The target is the aspartate/ornithine carbamoyltransferase carbamoyl-P binding domain-containing protein from Burkholderiales, possibly shown here as one domain of a longer chain.

Target sequence: MNSTLPRPSLLAAALFDTASQLRAAGLAGSPPRPLRGKNVALLTPSPDTPAALTLVRATEALGARVVMVQLGSLPPADTPAFPETLALLGRLYDGLLTDGVPPGIVRELNDRVDRPLLDGALDAARALAPDEADIDTLLQALVMQALA

Starting binder, a 94-residue minibinder: GKIIELSEGDITVAISKKGGLVGVRVFPDDDSSKAVTMFLDENLTAEEMAEEIKKALKKKAPDYDIDKKIEELKKLLKKLLEKYEKAQKEEKLN

Predicted complex (target, then binder):
Amino acid sequence: MNSTLPRPSLLAAALFDTASQLRAAGLAGSPPRPLRGKNVALLTPSPDTPAALTLVRATEALGARVVMVQLGSLPPADTPAFPETLALLGRLYDGLLTDGVPPGIVRELNDRVDRPLLDGALDAARALAPDEADIDTLLQALVMQALA
Amino acid sequence: GKIIELSEGDITVAISKKGGLVGVRVFPDDDSSKAVTMFLDENLTAEEMAEEIKKALKKKAPDYDIDKKIEELKKLLKKLLEKYEKAQKEEKLN
């Protein structure tokens, strides 16, 4: 299932509720692991960046095994093999994260992959966070809602 | 396109009817930091594919005992390619 955003006010309220629950559970020493047993790929042109590592850590905190796939390791986007490569990626993983991927490629991935996909979660968490201290739990909430 | 996939332990291999490629995901020791995802030419033999995967695993997990994992990969890739070839022949007859 692709991540389709609900109405903005309902999305924000549900997201902040989830983030609050994750924070409370973490402080209590019992963080939930809703993605336990899931294999997740992070598709990115830049796997060694702080942004990519932050996405991996947040997703692993939810219990997933996360593998970075460098966009440049795929066949060139203008070749016939590229669309089928995206479809294969969706069969190799239970869920997908994309960060820094051109929007045309994200759309093609949505069209070809029958797995949950979340694009740009870190940017979204930063845009929604009231302050910097909230970014990590909002990021986890976004990933949890999209991939669980 | 139609995709044929096989899994054994922490190895998953897949091939698409139209893509001309084999997709491979391997988790050495159940460790995602050592994991490899690759897309290889379907015209390679299973042995050639395994050699390419071995090169990638040496970079990601240089201290890992690659030989056992590679034998598992070869067997699974051979099964995948046989299943794919059978499916291709059935489609041409119809």

The structures and the binding outcomes below were all computed, not measured, so any of them could turn out to be wrong.

The first step was K17→Q on the binder, in the loop between its second and third strands. Benchmarked against the starting design, the K17→Q variant was predicted to rank higher for binding. Neither the old lysine nor the new glutamine held a lasting contact with the target, so the swap exchanged a positive charge for a neutral polar group beside the interface. The one change among the contacts was a loss: binder D30 no longer formed its salt bridge with target R65. That does not explain a gain, and the reason stays open. K17→Q was kept and became the parent.

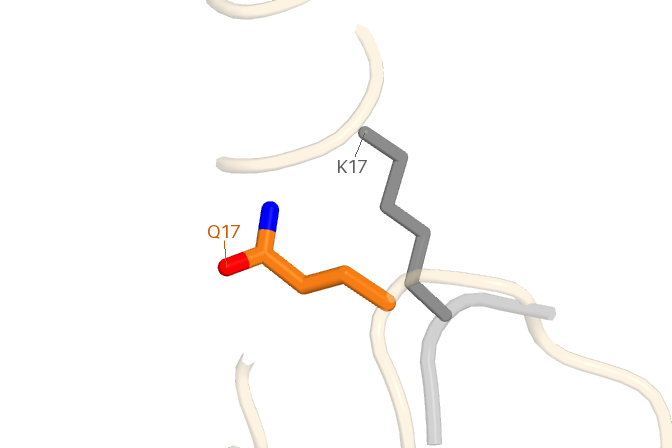
Close-up of K17→Q, with the old side chain in gray and the new one in orange; no target residue is close enough to be drawn. In every panel, a dashed line is a polar contact in that particular model; the text goes by what most predictions agree on, which may be fewer bonds.

Next came G1→N, at the binder's first residue, in the loop leading into strand 1. Relative to the parent, this swap was predicted to weaken the association with the target. Position 1 made no lasting contact as glycine and none as asparagine. The visible difference was two residues along, where binder I3 lost its packing against target L88. A side chain at the terminus may have slightly disturbed the start of the strand, though the contacts alone cannot confirm it. The parent stayed as it was, with G1.

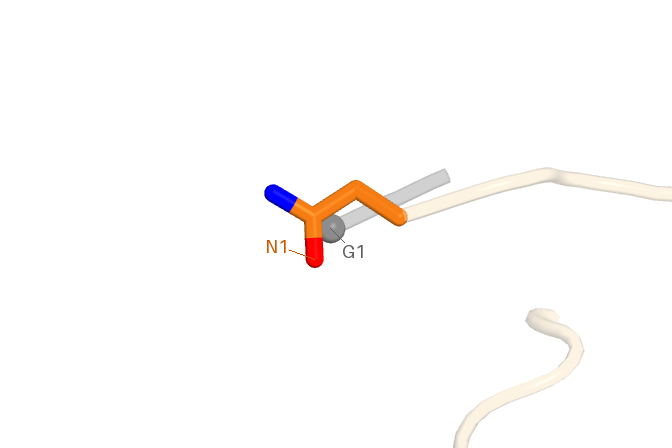
Close-up of G1→N; no target residue is close enough to be drawn.

T12→S followed, on the binder's second strand. One would expect the T12→S variant, compared with the parent, to bind the target more tightly, according to the prediction. T12 had packed against target L92; the smaller S12 only grazed R91 and L92. Serine keeps threonine's hydroxyl but drops its methyl group, so the swap gave up a little greasy contact. The contacts therefore do not account for the improvement; at most they suggest that the methyl was not needed here. The swap was kept, and the parent now carried both K17→Q and T12→S.

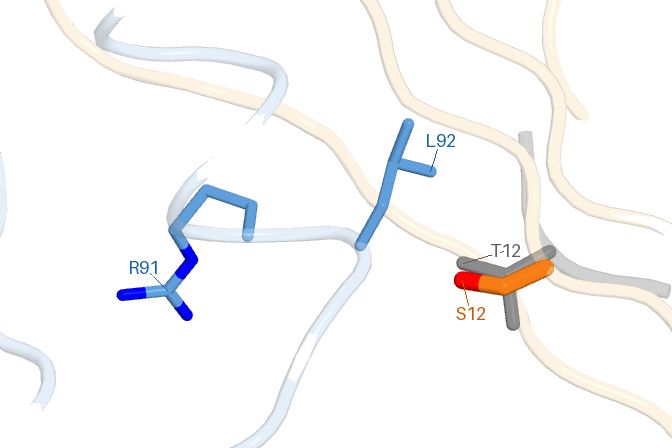
Close-up of T12→S, with target residues R91 and L92.

The step after that was D30→Y, in the binder loop before strand 4. Benchmarked against the parent, the D30→Y variant was predicted to rank about equally for binding. D30 had been making no lasting contact in the parent, while Y30 lay against target R65. Around it, binder D10 lost its salt bridge with R65, S32 lost its packing on that same arginine, and R25 no longer sat close to it. Binder S16 gained packing on target L88. The new aromatic contact and the lost ones may roughly have cancelled out. The parent kept D30.

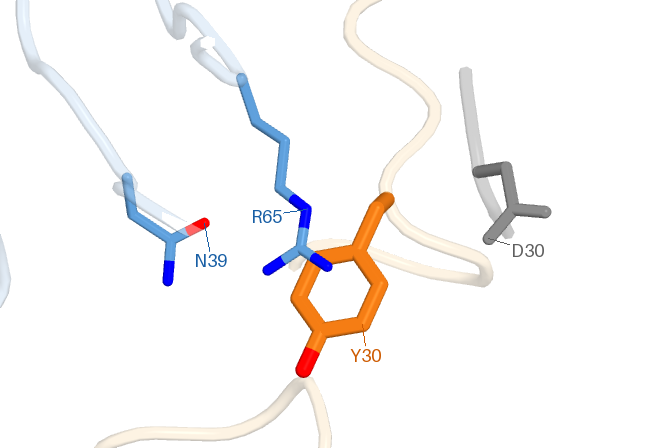
Close-up of D30→Y, with target residues N39 and R65.

A14→S was tried on the binder's second strand. Relative to the parent, it was predicted to weaken the association with the target greatly. A14 had made only light contact with target L88, R91 and L92, yet with S14 the model no longer settled on a trustworthy placement of the binder, so no new contacts can be read. The swap adds a polar hydroxyl beside two leucines, which may be unwelcome, but so small a change does not obviously explain so large a drop. A14 stayed.

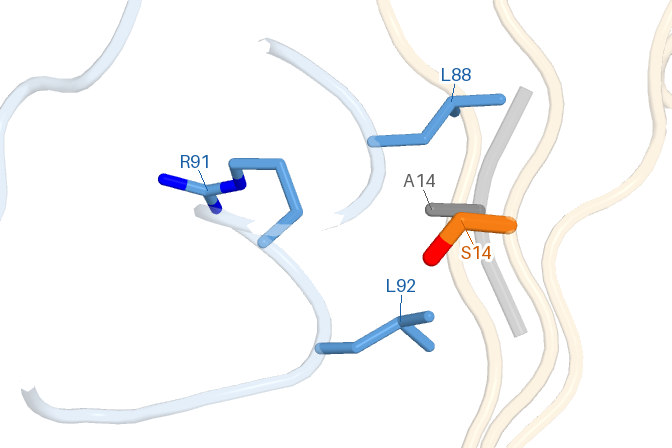
Close-up of A14→S, with target residues L88, R91 and L92.

E5→Q came next, on the binder's first strand. One would expect the E5→Q variant, going by the prediction, to bind the target about as tightly as the parent. E5 packed on target R91 and formed a salt bridge with it. Q5 kept the packing and replaced the charge pairing with hydrogen bonds to R91's side chain and backbone. Elsewhere, binder K18 picked up a salt bridge with target E84. Glutamine is uncharged but still polar, and its hydrogen bonds probably made up for the lost charge. With no clear gain, the parent kept E5.

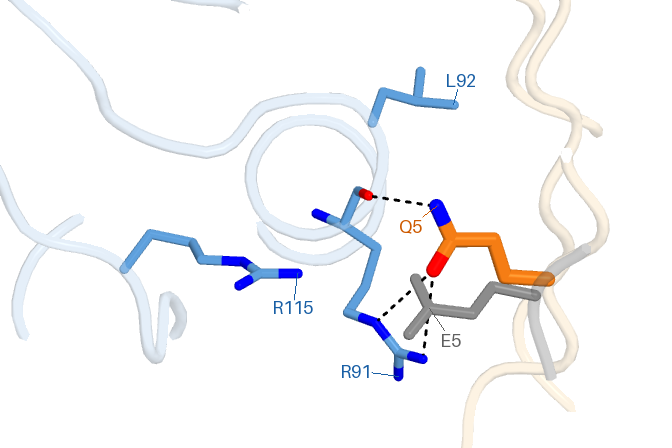
Close-up of E5→Q, with target residues R91, L92 and R115.

A similar exchange, D10→N, was made in the loop between the binder's first two strands. Benchmarked against the parent, the D10→N variant was predicted to rank about equally for binding. D10 formed a salt bridge with target R65; N10 met the same arginine through a hydrogen bond. As at position 5, a neutral polar side chain seems to have been an adequate partner for an arginine. D10 was retained.

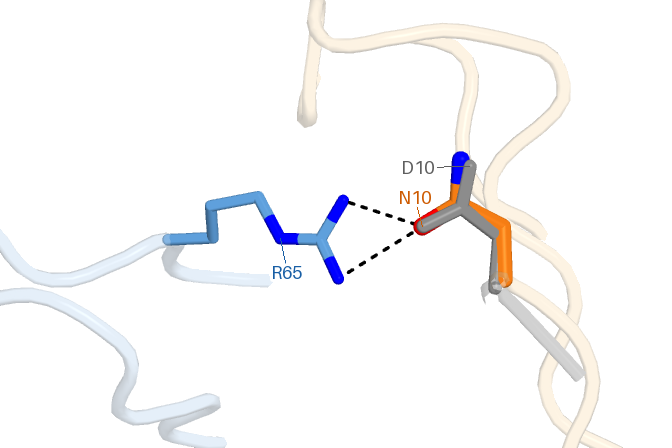
Close-up of D10→N, with target residue R65.

Attention moved to the binder's fourth strand with F39→Y. Relative to the parent, this swap was predicted to weaken the association with the target. F39 packed into a largely greasy patch made by target L74, T85, L88, L89 and L92. Y39 kept L74, T85 and L88 and gained a hydrogen bond to the backbone of T85, but lost its packing on L89 and L92. The added hydroxyl probably did not repay the lost contact with two leucines. F39 stayed.

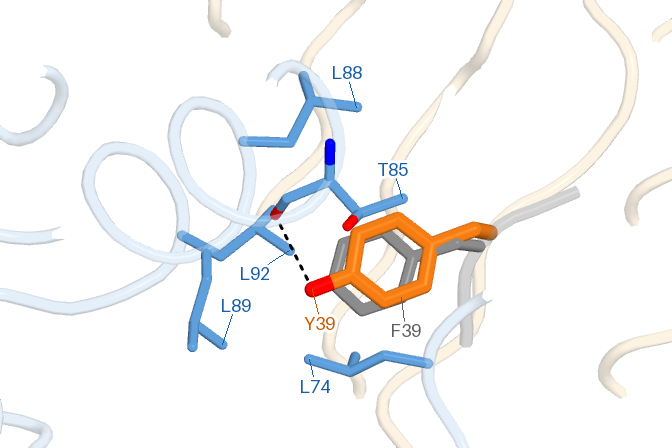
Close-up of F39→Y, with target residues L74, T85, L88, L89 and L92.

The same position was then given a larger aromatic, F39→W. One would expect the F39→W variant, on the prediction, to bind the target about as tightly as the parent. W39 held on to all five of phenylalanine's packing partners and added target S73, with both packing and a hydrogen bond. Binder K18 also gained a salt bridge with target E84. These extras brought no predicted benefit, and the contacts do not show why. Still, the result suggests that the patch tolerates a bigger ring when the leucine contacts survive. F39 remained in the parent.

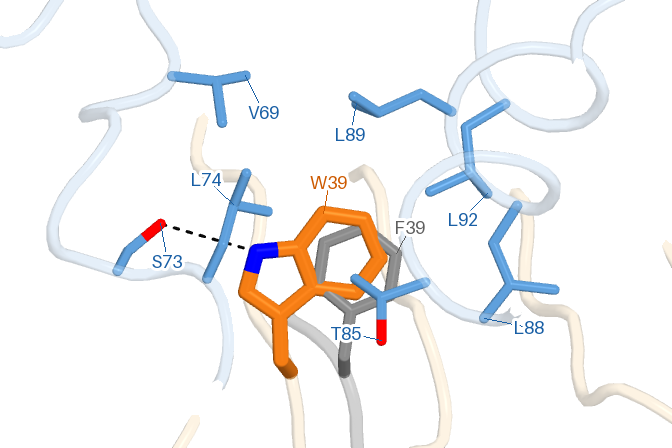
Close-up of F39→W, with target residues V69, S73, L74, T85, L88, L89 and L92.

A third swap there, F39→V, went the other way in size. Benchmarked against the parent, the F39→V variant was predicted to rank far lower for binding. V39 only brushed target T85 and L88, and the packing on L74, L89 and L92 was gone. Valine is hydrophobic too, so greasiness alone was evidently not enough; it is probably too small to fill the space the ring had covered. F39 was kept again.

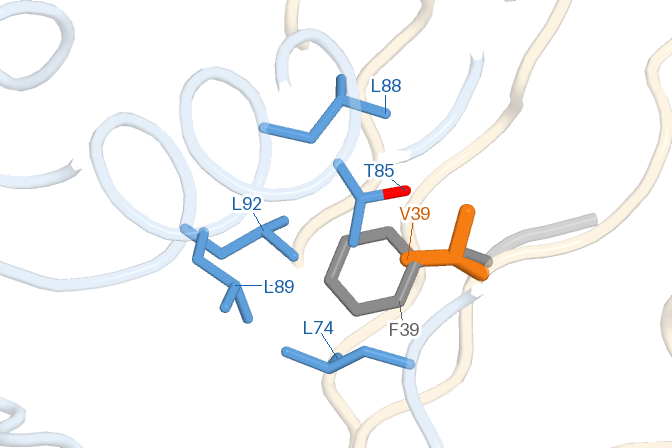
Close-up of F39→V, with target residues L74, T85, L88, L89 and L92.

Position 5 on strand 1 was revisited with E5→I. Relative to the parent, the swap was predicted to weaken the association with the target greatly. E5 had paired with target R91, whereas the I5 variant gave no dependable placement on the target, so its contacts cannot be described. Isoleucine can neither balance arginine's charge nor hydrogen-bond to it through its side chain, which is a likely reason for the drop. Q5, which stayed polar, had held its own. The parent kept E5.

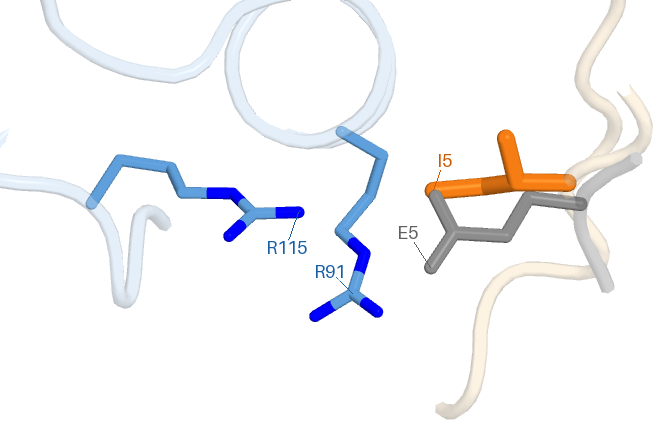
Close-up of E5→I, laid onto the earlier design's pose, with target residues R91 and R115.

S32→L was placed in the loop just before the binder's fourth strand. One would expect the S32→L variant, as predicted, to bind the target far more weakly than the parent. S32 hydrogen-bonded to target E60 and to the backbone of V66, and also packed on R65. L32 kept only the packing on R65. A leucine side chain cannot form hydrogen bonds, so both polar links went, and their loss probably cost more than the extra bulk returned. S32 stayed.

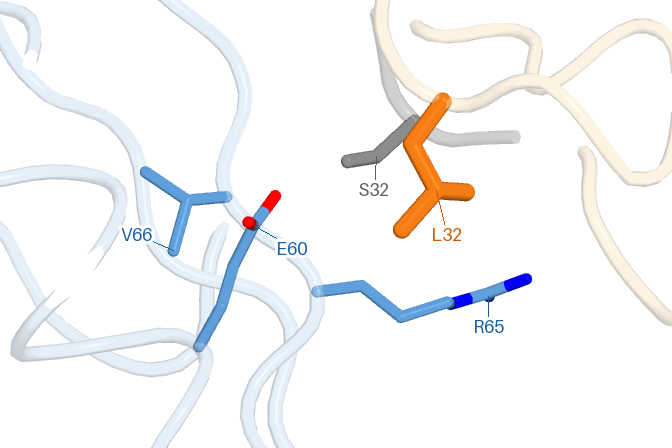
Close-up of S32→L, with target residues E60, R65 and V66.

On the binder's third strand, R25→M was tested. Benchmarked against the parent, the R25→M variant was predicted to rank far lower for binding. R25 hydrogen-bonded to the backbone of target L92 and packed on L92 and Y93, despite sitting near the like-charged R65. M25 kept only the packing on Y93. Nearby, binder D30 took over the salt bridge with R65 as D10 lost it, and S32 no longer packed there. Relieving the like charges did not rescue the variant; the missing hydrogen bond, which methionine cannot supply, is a plausible cause. R25 was retained.

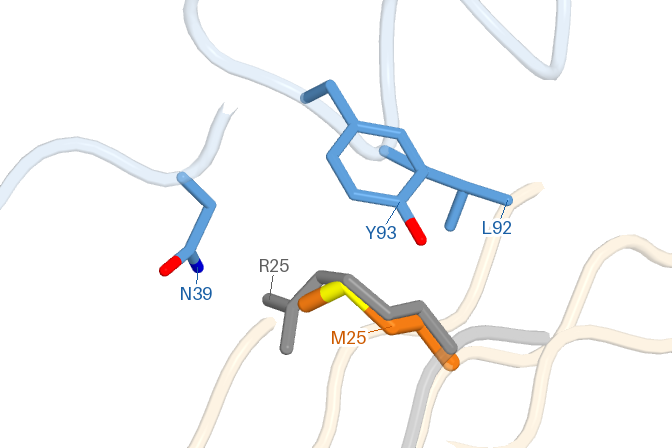
Close-up of R25→M, with target residues N39, L92 and Y93.

V13→E put a charge on the binder's second strand. Relative to the parent, it was predicted to weaken the association with the target greatly. V13 had lightly touched target L92, and E13 made no lasting contact. The larger changes lay elsewhere: binder I3 lost its packing on A87 and L88, and E5 its packing on R91, while K18 moved against A87 and L88 and close to R91, a like charge. Trading a hydrophobic residue for a charged one probably upset how the binder sat on this surface. V13 stayed.

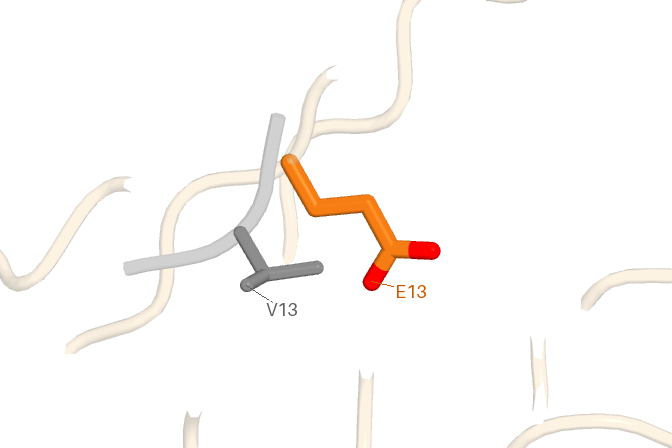
Close-up of V13→E, with the old binder laid onto the new pose; no target residue is close enough to be drawn.

I15→V, also on strand 2, was a trim from one hydrophobic residue to a slightly smaller one. One would expect the I15→V variant, by the prediction, to bind the target about as tightly as the parent. Both side chains only skimmed target L88, so there was little contact to lose. The parent kept I15.

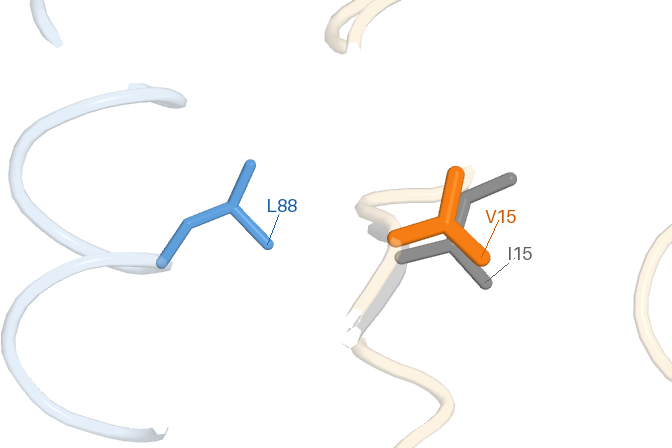
Close-up of I15→V, with target residue L88.

The best design overall was therefore the parent carrying K17→Q and T12→S, predicted to bind far better than the starting design.

Final binder: GKIIELSEGDISVAISQKGGLVGVRVFPDDDSSKAVTMFLDENLTAEEMAEEIKKALKKKAPDYDIDKKIEELKKLLKKLLEKYEKAQKEEKLN

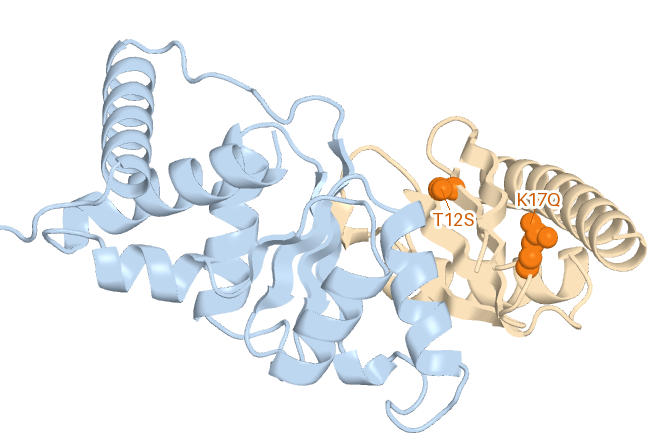
The whole final complex, with the target in pale blue, the binder in pale orange and the side chains that differ from the start as orange spheres.

What the predictions favor for this target is a greasy core with polar contacts around it. Position 39 carries much of that core and wants a large aromatic that reaches target L74, T85, L88, L89 and L92: phenylalanine and tryptophan did equally well, tyrosine was worse and valine far worse. I3, packed on A87, L88 and R91, seems to belong to the same core, though it was never varied.

The target's arginines want polar partners. Facing R91, position 5 accepted glutamate or glutamine but not isoleucine; facing R65, position 10 accepted aspartate or asparagine. Position 32 favors a small side chain that can hydrogen-bond to E60 and the backbone of V66, and position 25 favors arginine, which reaches the backbone of L92, over methionine.

On strand 2, small changes had uneven effects. Serine was favored at 12 and valine was tolerated at 15, but serine at 14 and glutamate at 13 were both predicted to be very costly, so new polar groups there deserve caution. The gains from Q17 and S12 are worth keeping, but as their contacts do not explain them, they are weak grounds for a general rule.